The binder covers a patch of strands and loops on a DUF551 domain-containing protein from Hyphomicrobiales, where valines, a leucine and a phenylalanine lie beside histidines and aspartates. It is a nanobody of 116 residues. All structures and outcomes here are computed predictions, and none has been checked by experiment.

Target sequence: MWNPIASAPSGPNLQLAVFDQDGVHVLVFPCRKEPMGWKNAATGARVDVHPTHWRPWDPDKSDWDPMQNSH

Starting nanobody: EVQLVESGGGLVQAGGSLRLSCAASGSISGFLQMGWYRQAPGKQRVVVASISSEGSILYSNSVKGRFTISRDNAKNTVYLQMNSLKPEDTAVYYCWLLSNSPSKYWGQGTQVTVSS

Backbone model:
């Protein structure tokens, strides 16, 4: 279930997505809310995109593709 | 300005293989993710595979075990190896870039046609 970005909590790792006319564009790395935007929680790199939706990041991978270790 | 140049599309018989390439060039700041989407006639563009700067990968369920995405960091190039192709894989395949600047960018698309 995807939630509107305006409701995104600070603190926990989140999965972000951009919904637009071209489809759903899921960010495949965990993100954290920052005062000025978003951060890649795995690398620390600044994420300066305009996400539209979020959901909790699930490291157990029940919601992830089984191919996460393929490369 | 950024360019995404797709190559590798074409006509192939069912059971065959193709390898798509997408080379990103131009002024890219803060690379985050690249991937492949496809659009069949009359349908929405849907994700096929994505790979992040640190190597995290996502595949759609319809291509798992058949398609492999990989990335050459030295060339800002992403590849999609497509094996065991089926007629339902027929679509225009679009390369997609997510970065801090530009935030999103699409390639022109490359046609993949799988004959029965």
């Amino acid at each position: 279930m995807w939630n509107p970005i305006a409701s995104a909590p600070s603190g926990p790792n989140l999965q972000l997505a951009v919904f637009d006319q071209d489809g759903v564009h899921v960010l495949v790395f965990p993100c954290r809310k920052e005062p000025m935007g978003w951060k890649n929680a795995a690398t620390g790199a600044r994420v300066d995109v305009h996400p539209t939706h979020w959901r909790p990041w699930d490291p157990d991978k029940s919601d992830w593709d089984p191919m996460q270790n393929s490369h | 300005e950024v360019q995404l140049v797709e190559s590798g599309g074409g006509l192939v018989q069912a059971g065959g293989s193709l390898r798509l390439s997408c080379a990103a060039s131009g002024s890219i700041s803060g690379f985050l993710q690249m991937g492949w989407y496809r659009q069949a006639p009359g349908k929405q563009r849907v994700v096929v595979a994505s790979i992040s700067s640190e190597g995290s990968i996502l595949y759609s369920n319809s291509v798992k075990g058949r398609f492999t995405i990989s990335r050459d960091n030295a060339k800002n190039t992403v590849y999609l190896q497509m094996n065991s192709l089926k007629p339902e894989d027929t679509a225009v395949y679009y390369c997609w870039l997510l970065s801090n600047s530009p935030s999103k960018y699409w390639g022109q698309g490359t046609q993949v046609t799988v004959s029965s």

Numbering runs sequentially along each chain, not by an antibody scheme. Each round swaps binder residues in the reference, the best design so far.

## Round 1

Q: With Ser50 to Leu and Leu58 to Gly in CDR2, is binding predicted to match, exceed or fall short of the starting design's?

A: It far exceeds it, and this becomes the reference. Ser50 meets only target Val28, while the longer, nonpolar Leu50 also covers Val26. Gly58 gives up most of leucine's contact with Val28. Binder Ser101 and Pro102 gain contacts along target Asp48 to His50, though Leu32 loses its own. This round cannot divide the credit between the swaps.

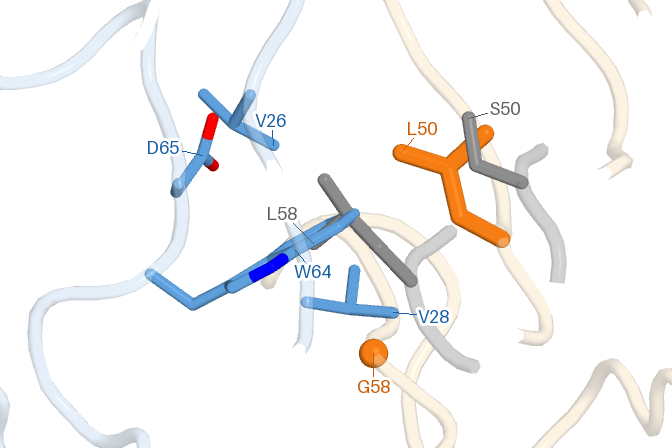
Ser50 to Leu and Leu58 to Gly near target Val26, Val28 and Trp64, with old side chains gray, new ones orange and target residues blue. These views use one predicted model apiece and draw its polar contacts as dashes; only those that persist from model to model count as bonds in the text.

## Round 2

Q: Does Gln33 to Arg, in CDR1, outperform the reference in predicted binding?

A: No, it does far worse. Glutamine hydrogen-bonds to the backbone of target Val26 and Val28 and rests against Leu27. With arginine, no reliable pose emerges, perhaps because a longer, charged side chain cannot reproduce that fit.

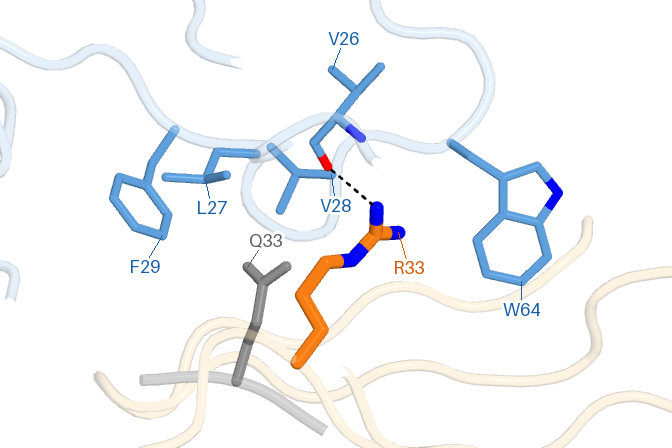
Gln33 to Arg beside target Val26, Leu27 and Val28.

## Round 3

Q: After Ser101 to Arg and Pro102 to Leu in CDR3, is the binder expected to bind more or less avidly?

A: Much less avidly, it seems. Leu102 keeps proline's contacts with target Val49 and His50, but position 101 loses its backbone hydrogen bond to Asp48, and binder Asn100 lets go of Arg46 and Asp48. Removing the rigid proline may loosen the loop.

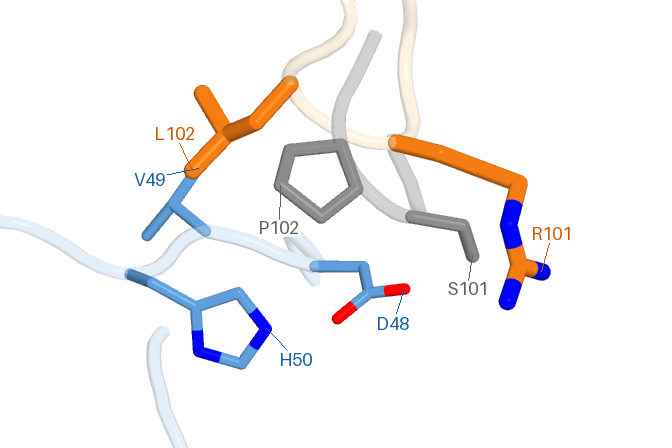
Ser101 to Arg and Pro102 to Leu near target Asp48, Val49 and His50.

## Round 4

Q: Is Ser52 to Arg, in CDR2, predicted to retain, exceed or fall short of the reference's binding?

A: It falls far short. The small serine sits against target Phe29, whereas the arginine variant cannot be placed with confidence. There may be too little room beside the ring.

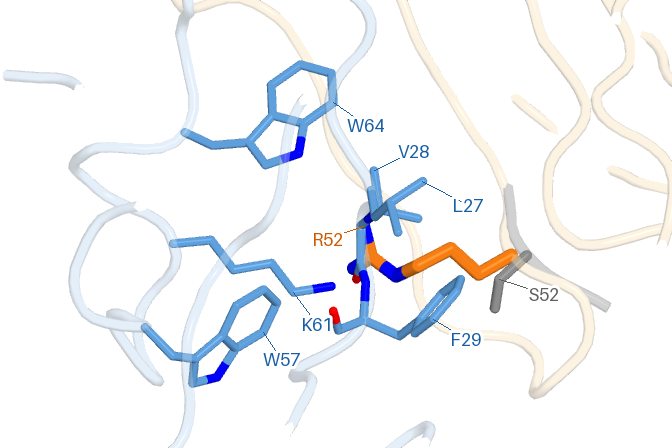
Ser52 to Arg laid onto the earlier design's pose, near target Val28, Phe29 and Trp57.

## Round 5

Q: Does Ser56 to Ala, in CDR2, beat the reference at modelled binding?

A: No, they perform alike, and serine stays. Both side chains touch target Val28, so the hydroxyl appears to contribute little.

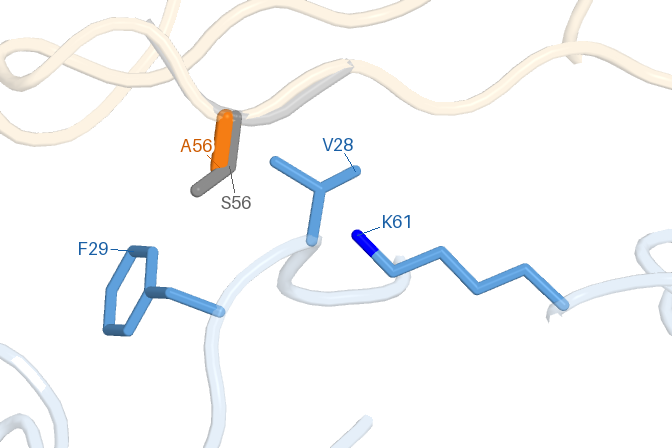
Ser56 to Ala near target Val28 and Phe29.

## Round 6

Q: After Lys104 to Met in CDR3, is predicted binding more or less avid?

A: More avid, and this becomes the reference. Lysine forms salt bridges with target Asp20 and Asp22, while methionine lies against Val18 and His25. Binder Gln33 also reaches Phe29. Exposed salt bridges compete with water, so covering nearby nonpolar surface may be worth more.

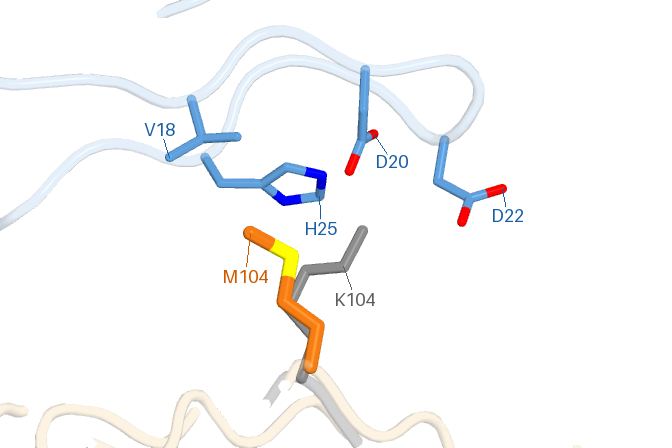
Lys104 to Met among target Val18, Asp20, Asp22 and His25.

## Round 7

Q: Does Asn100 to Ser, in CDR3, retain, exceed or fall short of the reference's computed binding?

A: It retains it, and the reference stands. Asparagine hydrogen-bonds to the backbone of target Arg46 and Asp48, while the shorter serine only grazes Asp48. Those bonds seem dispensable.

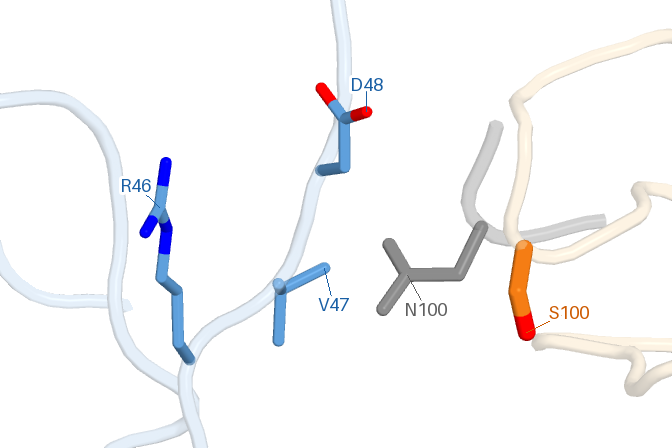
Asn100 to Ser near target Arg46, Val47 and Asp48.

## Round 8

Q: Is Asn100 to Tyr predicted to outperform the reference?

A: No, it underperforms. Tyrosine also forfeits the backbone bonds and hardly meets target Asp48. Since serine loses those bonds at no apparent cost, the bulky ring is the likelier problem.

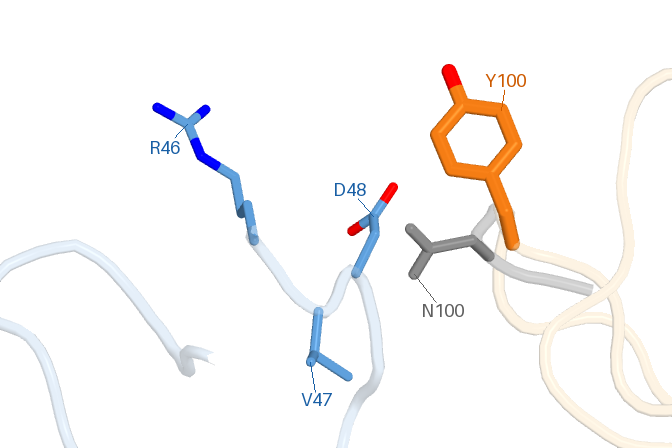
Asn100 to Tyr near target Arg46, Val47 and Asp48.

## Round 9

Q: After Tyr59 to Arg in CDR2 and Leu98 to His in CDR3, is modelled binding more or less avid?

A: Less avid, it seems. Before and after, position 59 only brushes target Trp64, and position 98 Leu27 and Val49. Binder Gln33, however, loses contact with Leu27 and Phe29. A polar histidine may suit its greasy neighbours poorly, but either swap could be responsible.

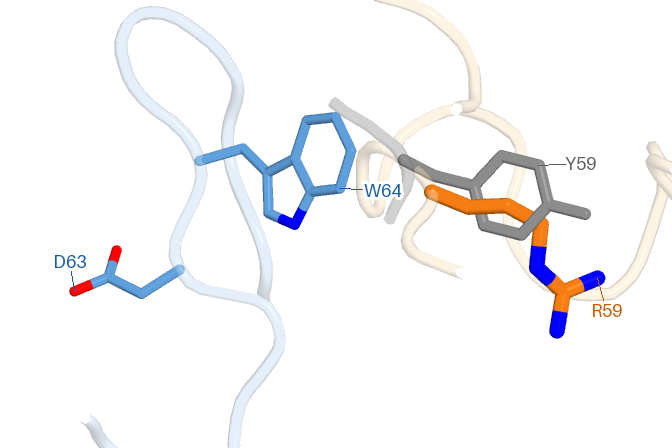
Tyr59 to Arg near target Asp63 and Trp64.

## Round 10

Q: With Ser52 to Phe and Leu98 to Tyr, is binding expected to match, exceed or fall short of the reference's?

A: It falls far short, with no dependable pose. Large rings replace the serine against target Phe29 and the leucine near Leu27 and Val49. Crowding at either site is plausible.

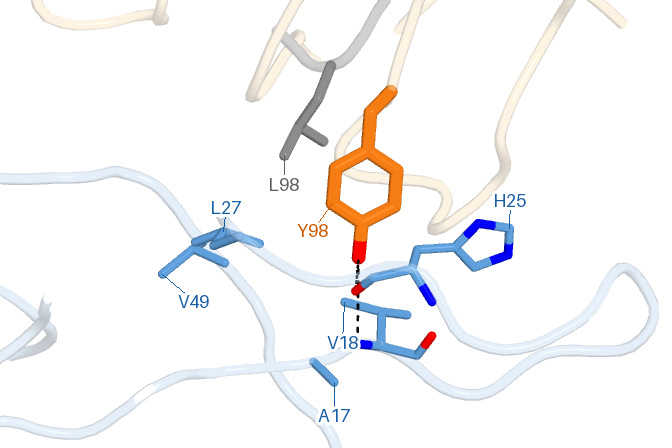
Leu98 to Tyr near target His25, Leu27 and Val49.

## Round 11

Q: Does Leu98 to Ile outperform the reference in predicted binding?

A: No, it does far worse. Isoleucine actually sits closer against target Leu27 and Val49, although binder Tyr37 loses its hydrogen bond to His25 and Pro102 leaves Val49. Branching near the backbone may disturb CDR3, but the contacts do not explain so large a drop.

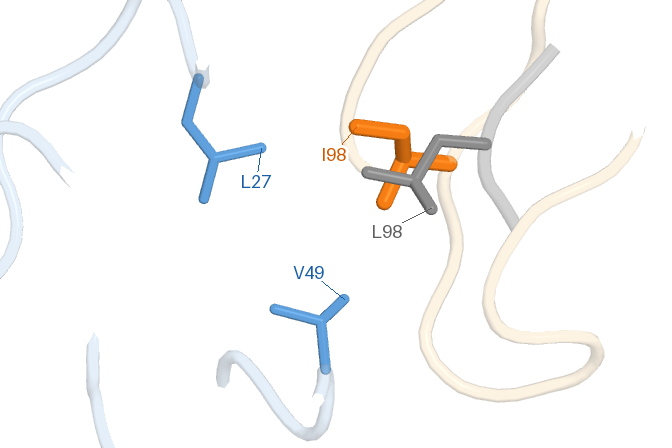
Leu98 to Ile beside target Leu27 and Val49.

## Round 12

Q: After Gly58 to Pro, is the binder predicted to bind more or less avidly?

A: Apparently neither, so glycine stays. Glycine skims target Val28 and Ser62, while proline presses on Val28 and Met67. The pose shifts: binder Leu32 gains Phe29 and Val47, while Ser52 leaves Phe29 and Tyr37 loses its bond to His25. Gains and losses may cancel.

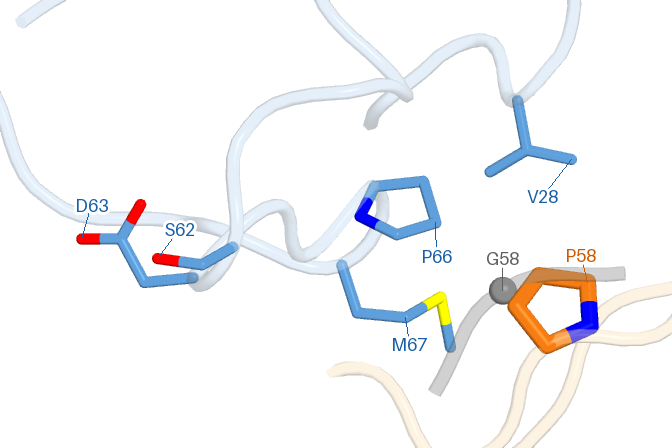
Gly58 to Pro near target Val28, Ser62 and Met67.

## Round 13

Q: With Tyr59 to Trp, and Trp96 to Arg in CDR3, does computed binding match, exceed or fall short of the reference's?

A: It falls far short. Trp59 makes firmer contact with target Asp63, and Arg96 adds a hydrogen bond to His25, but binder Pro102 leaves Val49 and His50. Losing tryptophan's broad face against His25 may hurt, though neither swap is tested alone.

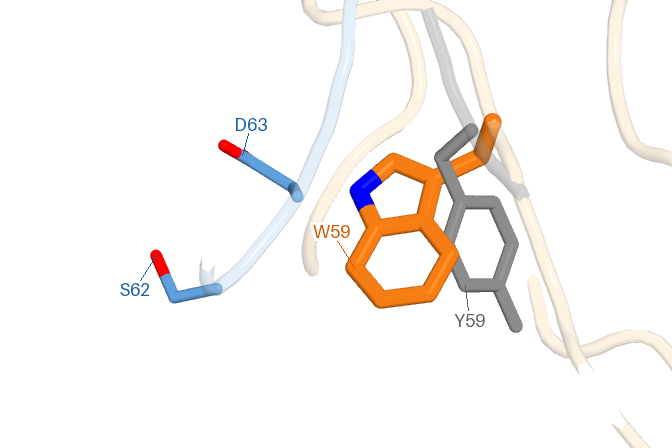
Tyr59 to Trp near target Ser62 and Asp63.

## Round 14

Q: Is Gly58 to Leu, which restores the starting residue, predicted to outperform the reference?

A: No, it underperforms, even though leucine lies against target Val28 and Trp64, where glycine offers little. This suggests that Gly58 supplies part of the gain in round 1. With proline also tolerated, compactness may matter more than added contact.

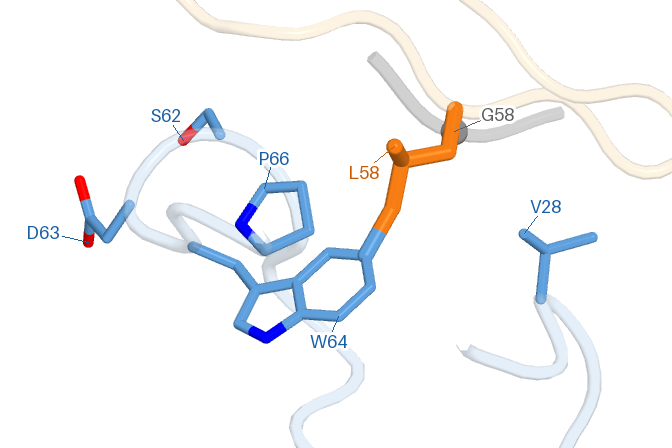
Gly58 to Leu near target Val28 and Trp64.

## Round 15

Q: After Ser101 to Arg alone, is predicted binding more or less avid?

A: It looks unchanged, and serine stays. Serine here only grazes target Asp48, arginine finds no lasting partner, and binder Asn100 loses hold of Asp48. This points to Pro102 to Leu, or the pairing, as the trouble in round 3, although the reference has since gained Met104.

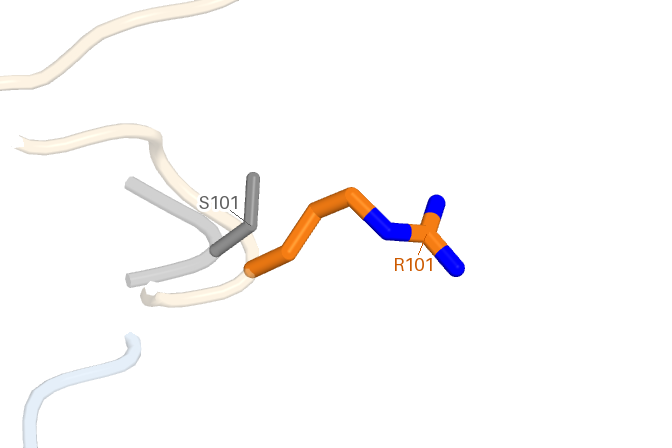
Ser101 to Arg, with no target residue close enough to draw.

## Round 16

Q: Is Ser52 to Asn expected to retain, exceed or fall short of the reference's binding?

A: It falls far short. Asparagine keeps the contact with target Phe29 and adds a hydrogen bond to the Val28 backbone, but binder Glu54 loses its bond to Asn40 and Ser56 leaves Val28. Even modest growth here may displace the rest of CDR2.

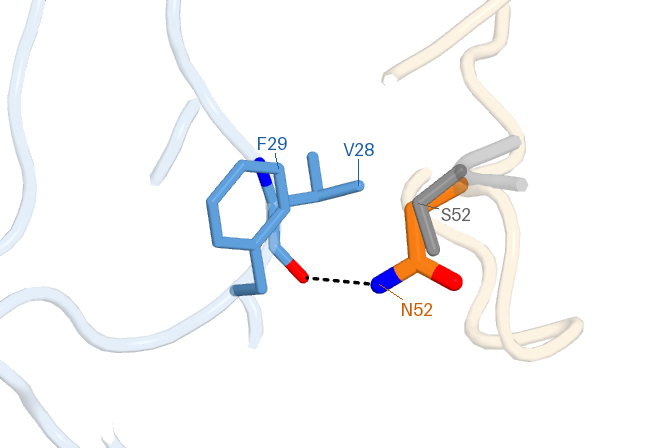
Ser52 to Asn beside target Val28 and Phe29.

## Round 17

Q: Do Leu50 to Ile and Ile57 to Leu, both in CDR2, beat the reference at modelled binding?

A: No, they do worse. Ile50 keeps target Val28 but gives up Val26, and position 57 loses its faint contacts with Val28 and Ser62. Leucine's reach to Val26 may matter, though the swaps are not separated.

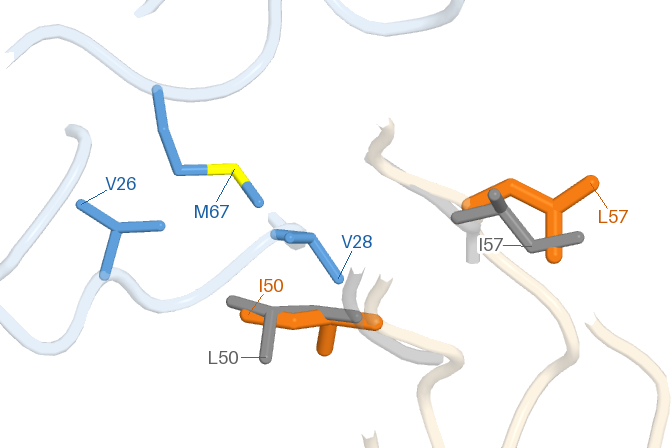
Leu50 to Ile and Ile57 to Leu near target Val26, Val28 and Met67.

## Round 18

Q: After Ser56 to Arg, is the binder predicted to bind more or less avidly?

A: More avidly, it seems, and this becomes the reference. Serine touches only target Val28, while arginine stretches across Val28, Phe29 and Pro30. Binder Leu50 also gains Met67, and binder Lys64 forms a salt bridge with target Asp65. As alanine makes no difference, arginine's long reach probably provides the benefit.

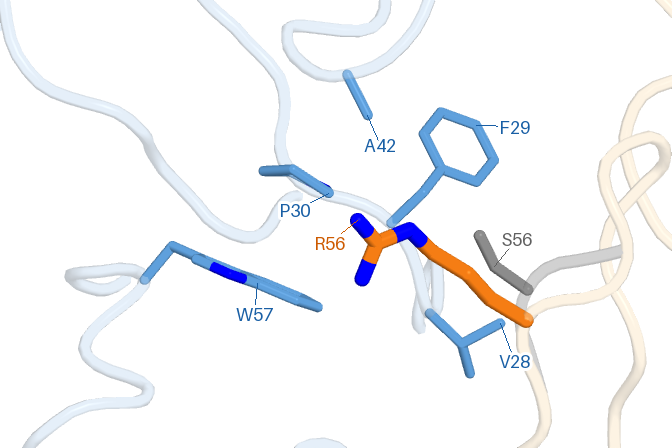
Ser56 to Arg near target Val28, Phe29 and Pro30.

## What the target wants

The best design carries Ser50 to Leu, Ser56 to Arg, Leu58 to Gly and Lys104 to Met. It is predicted to bind far better than the start, with a confidently modelled interface.

Final nanobody: EVQLVESGGGLVQAGGSLRLSCAASGSISGFLQMGWYRQAPGKQRVVVALISSEGRIGYSNSVKGRFTISRDNAKNTVYLQMNSLKPEDTAVYYCWLLSNSPSMYWGQGTQVTVSS

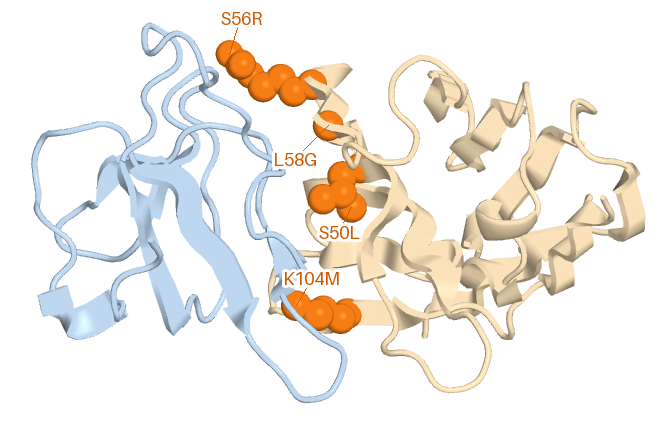
The final complex, with the target pale blue, the binder pale orange and side chains that differ from the start as orange spheres.

The predictions favor close coverage of the target from His25 to Pro30. On the binder, that means Gln33 for backbone hydrogen bonds, leucine at 50 over the valines, a small serine at 52, a long arginine at 56 and a compact residue at 58. Tyr37, Trp96 and Trp106 surround target His25, and nonpolar methionine is preferred to lysine at 104. Leu98 and Pro102 are best kept beside target Val49, while position 100 accepts asparagine or serine, and 101 serine or arginine.

The predictions disfavor enlarging position 52, arginine at 33, tyrosine at 100, leucine at 58 and even isoleucine at 98. Extra contacts at a swapped residue are no guarantee of better predicted binding, especially when its neighbours lose theirs.